Designing a nanobody against a Liquidambar formosana S-protein homolog

The target is an S-protein homolog from Liquidambar formosana, and the sequence used here may be just one domain of it. The site the nanobody addresses is made mostly of loops.

Target sequence: MGPWHGYVLFFLLALSLTQSSVTASIFRKKHHVFIENGLDNYTLQAHCKSKDDDLGLHAIPPKGLFQWHFYGNFWLTTLFFCNTWWHSGQRVFDVYDMRNRELCNYCNYADCHWRAANDGVYLYNYENSSYMKMYEWVK

Starting nanobody: EVQLVESGGGLVQAGESLRLSCAASGSTSSSYVSGWYRQPPGKQREGVAAILNERLINYAESVKGRFAISKANAKNTVYLQMNSLRPEDTAVYYCKVLVGTPYYWGQGTQVTVSS

A model of the two together, with the target as the first chain:
Amino acid sequence: MGPWHGYVLFFLLALSLTQSSVTASIFRKKHHVFIENGLDNYTLQAHCKSKDDDLGLHAIPPKGLFQWHFYGNFWLTTLFFCNTWWHSGQRVFDVYDMRNRELCNYCNYADCHWRAANDGVYLYNYENSSYMKMYEWVK
Amino acid sequence: EVQLVESGGGLVQAGESLRLSCAASGSTSSSYVSGWYRQPPGKQREGVAAILNERLINYAESVKGRFAISKANAKNTVYLQMNSLRPEDTAVYYCKVLVGTPYYWGQGTQVTVSS
Repeated sequence: MGPWHGYVLFFLLALSLTQSSVTASIFRKKHHVFIENGLDNYTLQAHCKSKDDDLGLHAIPPKGLFQWHFYGNFWLTTLFFCNTWWHSGQRVFDVYDMRNRELCNYCNYADCHWRAANDGVYLYNYENSSYMKMYEWVK
Repeated sequence: EVQLVESGGGLVQAGESLRLSCAASGSTSSSYVSGWYRQPPGKQREGVAAILNERLINYAESVKGRFAISKANAKNTVYLQMNSLRPEDTAVYYCKVLVGTPYYWGQGTQVTVSS
């Protein structure tokens, strides 16, 4: 019996509501960002935004996931950053930046999958199918 | 500093094609966003097409399916192939390049489409 986590279903519904009405672009590539909480039994707080969109504060439970999709701005310069914090750390970082070639390569120019762990913030690297530590937590 | 040289504009009849070129010179990298915007007579500027690489391209709705943007990195040149031209495509076309934070644009090239 493989239970389906309602967290994934909830995130998918929230993504469709937040993305569908904002941009006037047609035939723009869809991009995704995933923020996975891999902390040992701690809630991860995440407040993510871009110049034009504030996604609000999300409390991500242990083993939980927050995700959204977006279409890039016309000039391919869309940037999302997140302020993330938990009991033992904080970090503000760019979770998607279309102008950052290295980041876009790791994300296969499509989806950036971040995982918070007790020792830092990791990004899934599609080039080698593994997680890389990108940031340390700041106390 | 980046210098941009635009070419390929002119006067054509509706339904014909033009190809615009924008050659970039100076200190650049191949990982910059390039594109075109246009200013129709008496109207505000509007984006036409933007390209980072073959995997990330945007078009304005009004030109989609008719215009094609491409990039020749070895020549530091961006192209705009404009097919099935219409009178409403009449405008001054500007090449735009974003290199990190600053952006650069050319002097523009006139495209006039007669009915």

On the target, the site includes a hydrophobic stretch at F74, W75 and L76, the basic residues R99 and R101 beside M98, and a loop carrying N108 and Y109. Numbering is sequential along each chain and follows no antibody scheme. All structures and outcomes here are computed, and none is a laboratory measurement. Each step makes substitutions in the binder and is compared with the current lead, the best design up to that point.

1. S30D and V99I are made in the starting design, where S30 in CDR1 grazes target R101 and V99 in CDR3 has no stable contact. The variant ranks higher and becomes the current lead. D30 forms a salt bridge with R101 and binder L98 settles against target R99, while binder R55 and K64 lose hydrogen bonds to the target backbone. Charge pairing is a plausible reason, though the two substitutions are not tested apart.

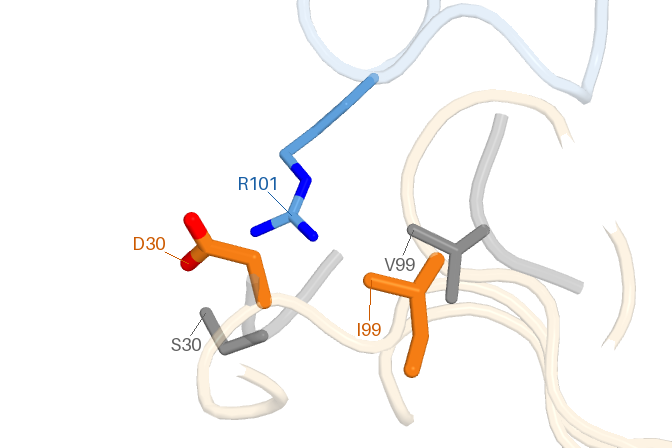
S30D and V99I near target R101, with old side chains in gray, new ones in orange and target residues in blue. The close-ups each come from a single predicted structure, whose polar contacts are dashed; only those that persist from model to model count as bonds in the text.

2. Y32W and V33I enlarge neighboring CDR1 residues. Y32 hydrogen-bonds to the backbone of target M98 and lies against M98, R99 and R101, while V33 brushes target W75 and L76. This pair is predicted to bind worse and is dropped. No reliable pose emerges, so there are no new contacts to explain the result or single out either substitution.

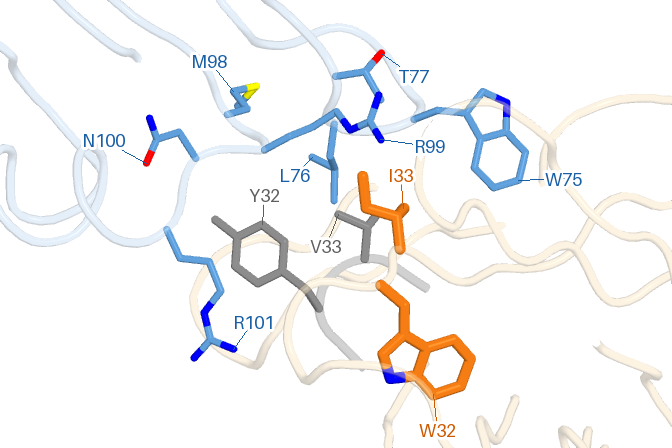
Y32W and V33I with target W75, L76, M98, R99 and R101.

3. V33I is now paired with Y103D in CDR3. Both old residues make only light contact, V33 with target W75 and L76, and Y103 with target W75 and T77. The design ranks lower, leaving the current lead in place. I33 skims target W75, L76, T77 and R99, D103 finds no lasting partner, and binder L98 comes off R99. In this setting, the pair seems to give up packing without gaining anything firm.

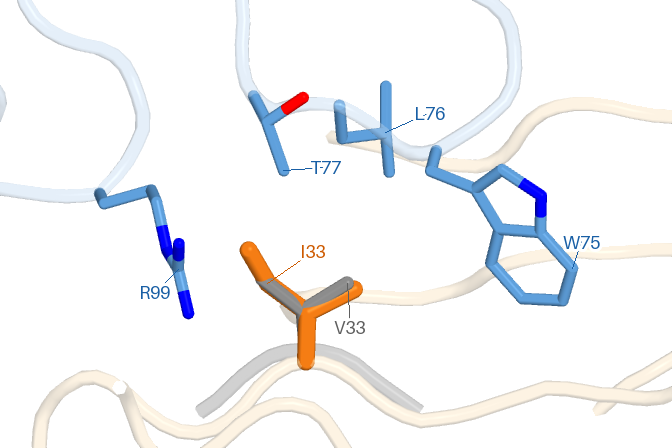
V33I beside target W75, L76, T77 and R99.

4. T28I accompanies V33I. Binder T28 has no stable contact, and V33 sits at the edge of target W75 and L76. The combination is computed to be unfavorable and is not kept. I33 does rest against W75 and L76, and binder R55 regains its hydrogen bond to the backbone of target N108. However, the D30 salt bridge breaks, binder L56 leaves L76, and R55 comes close to the similarly charged target K29. Those costs may outweigh the added packing.

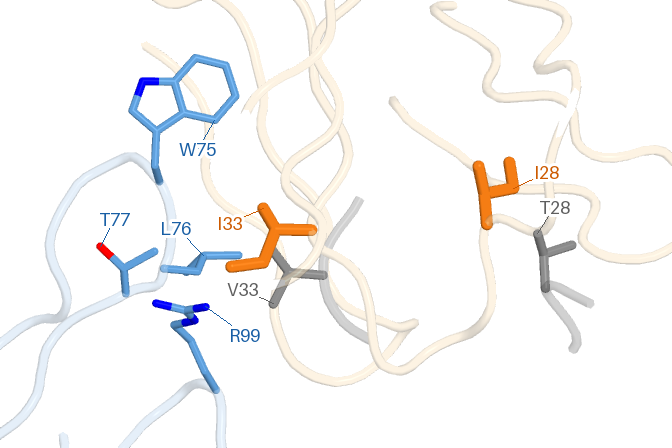
T28I and V33I, shown with target W75, L76, T77 and R99.

5. S31I and Y32L put aliphatic side chains into CDR1. S31 just reaches target R101, while Y32 holds the backbone of target M98 and contacts M98, R99 and R101. Predicted binding is worse, and the current lead stays. The variant has no dependable pose. Leucine cannot make the tyrosine's side-chain hydrogen bond, but whether that matters here is unclear.

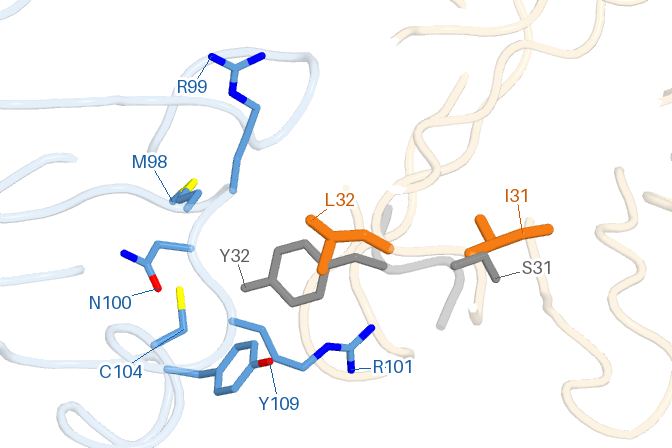
S31I and Y32L with target M98, R99, R101, C104 and Y109.

6. Y32L is combined with L52A in CDR2, replacing the tyrosine that lies along target M98, R99 and R101 and a leucine that rests on target L76 and Y109. The ranking is essentially unchanged, and neither is carried forward. L32 only grazes R99, and A52 keeps L76 alone. Meanwhile, binder N53 trades its hydrogen bond with Y109 for bonding and packing with R101, which may offset the losses.

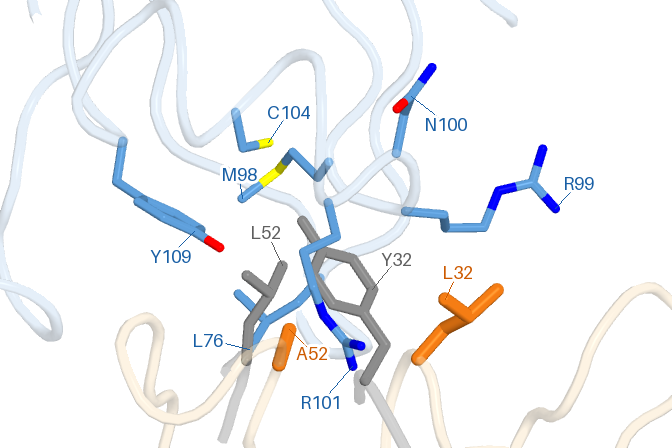
Y32L and L52A among target L76, M98, R99, R101 and Y109.

7. K96Q and L98E alter CDR3, where K96 lies against target W75 and L98 against target R99. The variant ranks far lower and is discarded. It yields no trustworthy pose, so the cause is uncertain. A lysine can pair well with a tryptophan ring through its long chain and positive charge, and losing that arrangement is one possibility.

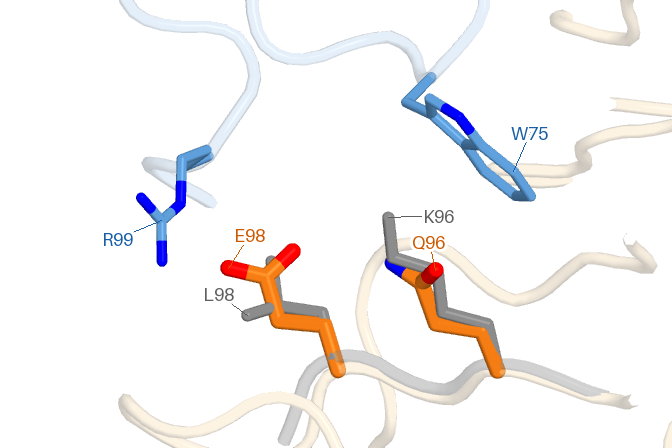
K96Q and L98E with target W75 and R99.

8. N53Y is tried with L98E. N53 hydrogen-bonds to and leans on target Y109, and L98 contacts target R99. Predicted binding is about the same, so the current lead is retained. Y53 bonds to the backbone of target M98, R99 and R101 and lies against R101 and Y109, while E98 forms a salt bridge with R99. Losing the D30 salt bridge and the bond from binder R55 to target N108 may cancel these gains. Since L98E is tolerated here, suspicion for step 7 shifts toward K96Q or that particular combination.

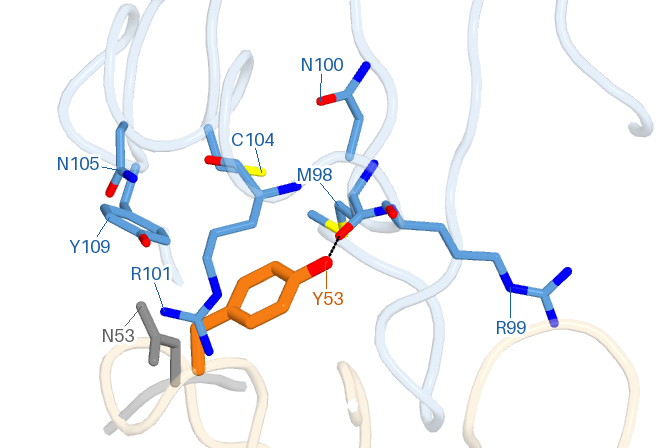
N53Y beside target M98, R99, R101 and Y109.

9. S31I and Y32W are made together. S31 lightly touches target R101, and Y32 has its hydrogen bond to the target M98 backbone and its contacts with M98, R99 and R101. The pair is computed to be favorable, and both join the current lead. W32 preserves the hydrogen bond and spreads across target R99, R101, C104 and Y109, although the D30 salt bridge and binder N53's packing with Y109 are lost. I31 has no stable contact, so the broader ring is the likelier contributor. Each substitution ranks lower with a different partner in steps 2 and 5, so context evidently matters.

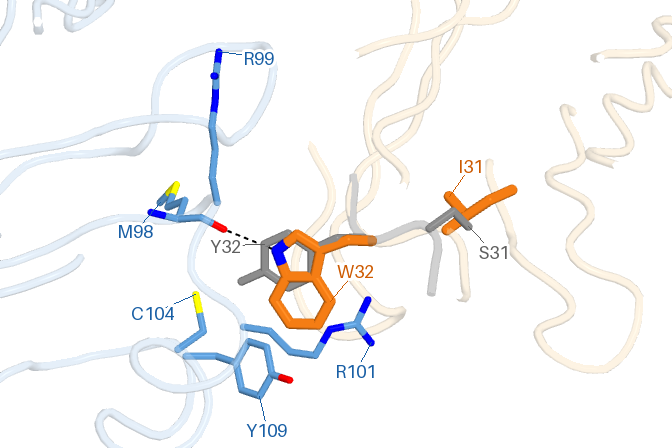
S31I and Y32W with target M98, R99, R101, C104 and Y109.

10. V33I and Y103D, the pair from step 3, are applied to the current lead. Here V33 brushes target W75 and L76, and Y103 brushes target T77. The result ranks higher, and both substitutions are kept. I33 now lies against target R99, D103 forms a salt bridge with that same arginine, and the backbone of binder I99 hydrogen-bonds to target R101. Only I31 and W32 distinguish this design from that of step 3, so perhaps they arrange the interface to bring R99 within reach.

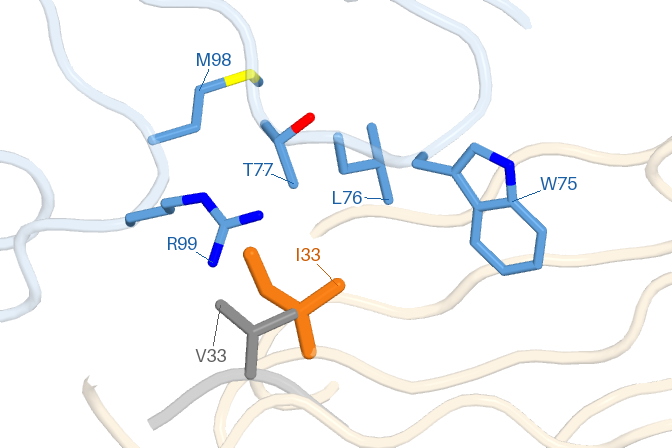
V33I with target W75, L76, T77, M98 and R99.

11. N53V and L56M change CDR2, where N53 hydrogen-bonds to target Y109 and L56 sits against target K29, H31 and L76. This design is predicted to bind much worse and is set aside. M56 keeps the leucine's partners and adds Y109, but V53 makes no lasting contact and binder N58 slips off L76. Removing the polar link to Y109 is a likely cost, though methionine may contribute too.

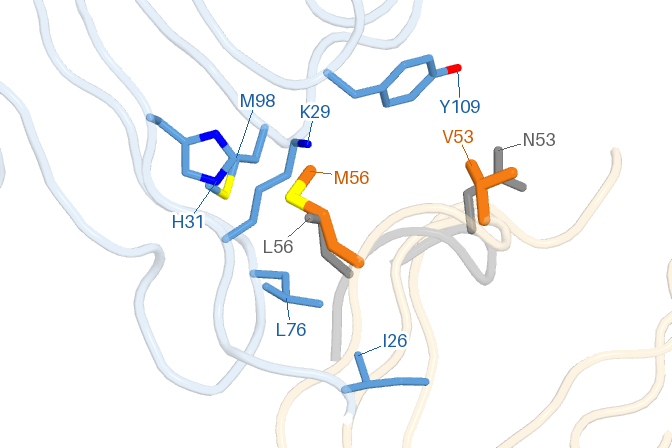
N53V and L56M near target K29, H31, L76 and Y109.

12. G35I and A50W add bulk at two small residues. G35 is in faint contact with target W75, and A50 nestles against target F74, W75 and L76. The computed effect is strongly unfavorable, and the current lead stands. No convincing pose is found. The small residues probably leave room for the target's hydrophobic loop, and one or both replacements may take that room away.

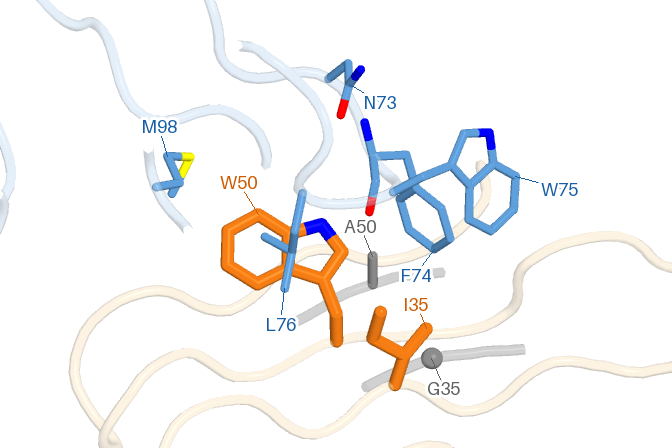
G35I and A50W at target N73, F74, W75 and L76.

13. D30Q and G100D move a negative charge from CDR1 to CDR3. D30 now hydrogen-bonds to target R101 through its own backbone, and G100 skims target R99. The variant ranks about level with the current lead and is not adopted. Q30 keeps the backbone bond, which needs no particular side chain, and D100 forms a salt bridge with R101. That bridge brings no evident net benefit, perhaps because pairing charges also costs them some hydration.

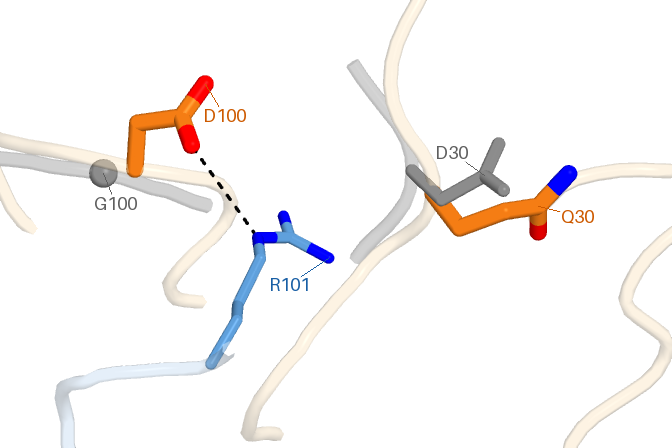
D30Q and G100D with target R101.

14. L52A and D103N trim one side chain and neutralize another. L52 contacts target L76, M98 and Y109, and D103 has its salt bridge with target R99. The design ranks much lower and is dropped. A52 scarcely reaches L76, and N103 scarcely reaches R99. Other contacts rearrange, with binder D30 regaining its salt bridge while N53 loses its hydrogen bond to target Y109. Both the lost packing and the lost charge could matter, although L52A is tolerated in the different setting of step 6.

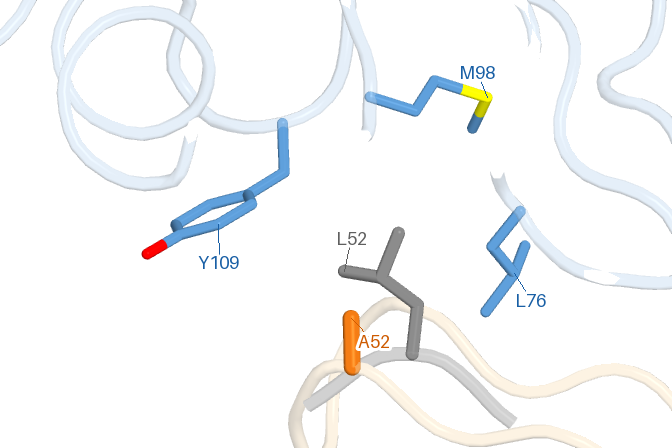
L52A beside target L76, M98 and Y109.

15. G35Y comes with R55V. G35 lies at the fringe of target W75, while R55 hydrogen-bonds to target N108 and rests on Y109. Predicted binding is far worse, so neither is kept. Y35 contacts W75 and bonds to its backbone, but binder Y37 and A50 lose their hold on W75, and N58 leaves target L76. V55 retains only Y109. The tyrosine appears to displace existing packing, consistent with step 12, and the missing N108 bond may add to the penalty.

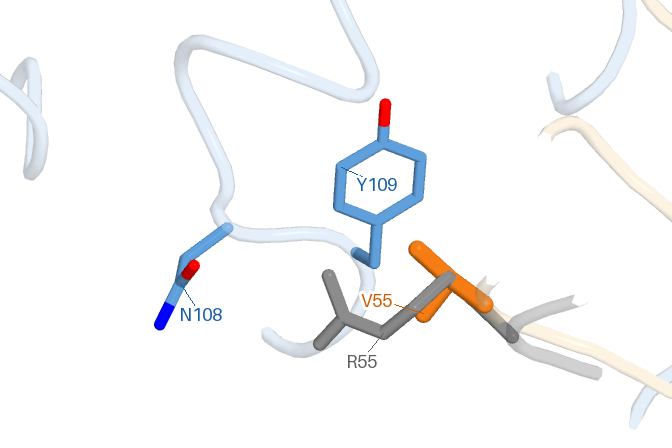
R55V with target N108 and Y109.

16. N58Y and D103E lengthen two polar residues. N58 hydrogen-bonds to the backbone of target N73 and F74 and contacts F74 and L76, while D103 pairs with target R99. The change is computed to be highly unfavorable, and the current lead remains. E103 keeps the salt bridge. Y58 touches target R28, G72, F74, L76 and M98 and bonds to H31, but the backbone bonds are gone and the pose shifts. Binder Y37 gains contact with F74, whereas D30 and W32 lose their hydrogen bonds and I33 leaves R99. The short asparagine plausibly holds the binder in a position that also suits CDR1.

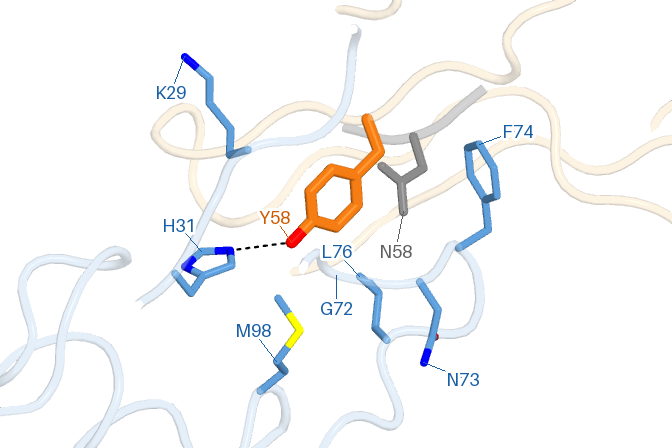
N58Y among target H31, G72, N73, F74, L76 and M98.

17. S29W and N53Y introduce two aromatic rings. S29 grazes target R101, and N53 hydrogen-bonds to target Y109. This variant ranks far below the current lead and is not kept. W29 finds no stable partner, while Y53 bonds to the backbone of target R99 and R101 and lies against R101 and Y109. Despite gains elsewhere, including the D30 salt bridge, binder W32 loses its bond to target M98 and its packing with R99 and R101. Y53 and W32 may compete for one patch, which would fit the tolerance of N53Y beside the smaller Y32 in step 8.

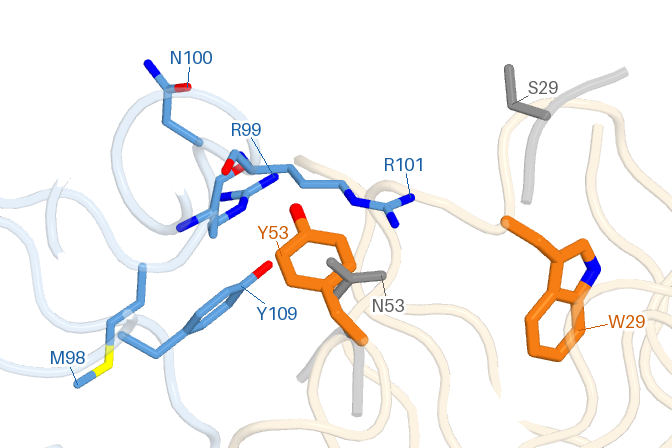
S29W and N53Y with target M98, R99, R101 and Y109.

The best design overall is the one from step 10, carrying S30D, S31I, Y32W, V33I, V99I and Y103D. It ranks far higher than the starting nanobody, and its interface is predicted with confidence.

Final nanobody: EVQLVESGGGLVQAGESLRLSCAASGSTSDIWISGWYRQPPGKQREGVAAILNERLINYAESVKGRFAISKANAKNTVYLQMNSLRPEDTAVYYCKVLIGTPDYWGQGTQVTVSS

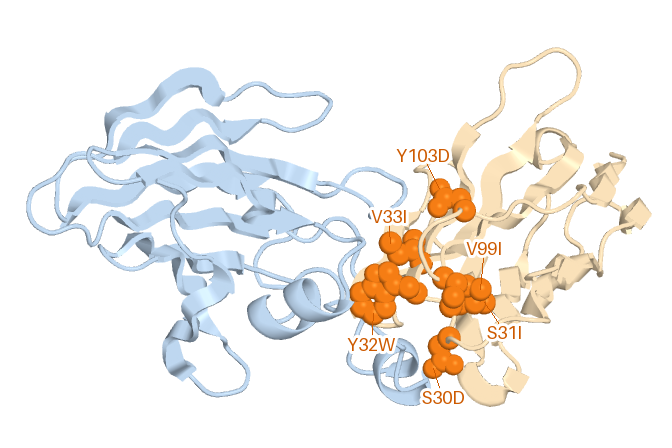
The whole final complex, with the target in pale blue, the binder in pale orange and side chains that differ from the start as orange spheres.

Around target R99 and R101, the predictions favor packing combined with a well-placed negative charge. Binder W32 supplies a broad ring and a hydrogen bond to the target M98 backbone, I33 and L98 lie against R99, and D103 pairs with its charge. These work as a set, since I33 and D103 are favorable only once I31 and W32 are present. Binder positions 30 and 99 end up holding R101 through their backbones.

At the target's F74 to L76 loop, the predictions favor keeping binder G35 and A50 small, Y37 and K96 against W75, and a short hydrogen-bonding residue at 58. In the rest of CDR2, they favor hydrophobic L52 and L56, with polar N53 and R55 bonding to target Y109 and N108 respectively. Because substitutions come in pairs, these individual preferences are inferences. The predictions argue against bulk at binder positions 35, 50 and 58, a tyrosine at 53 alongside W32, and new contacts that come at the expense of established ones.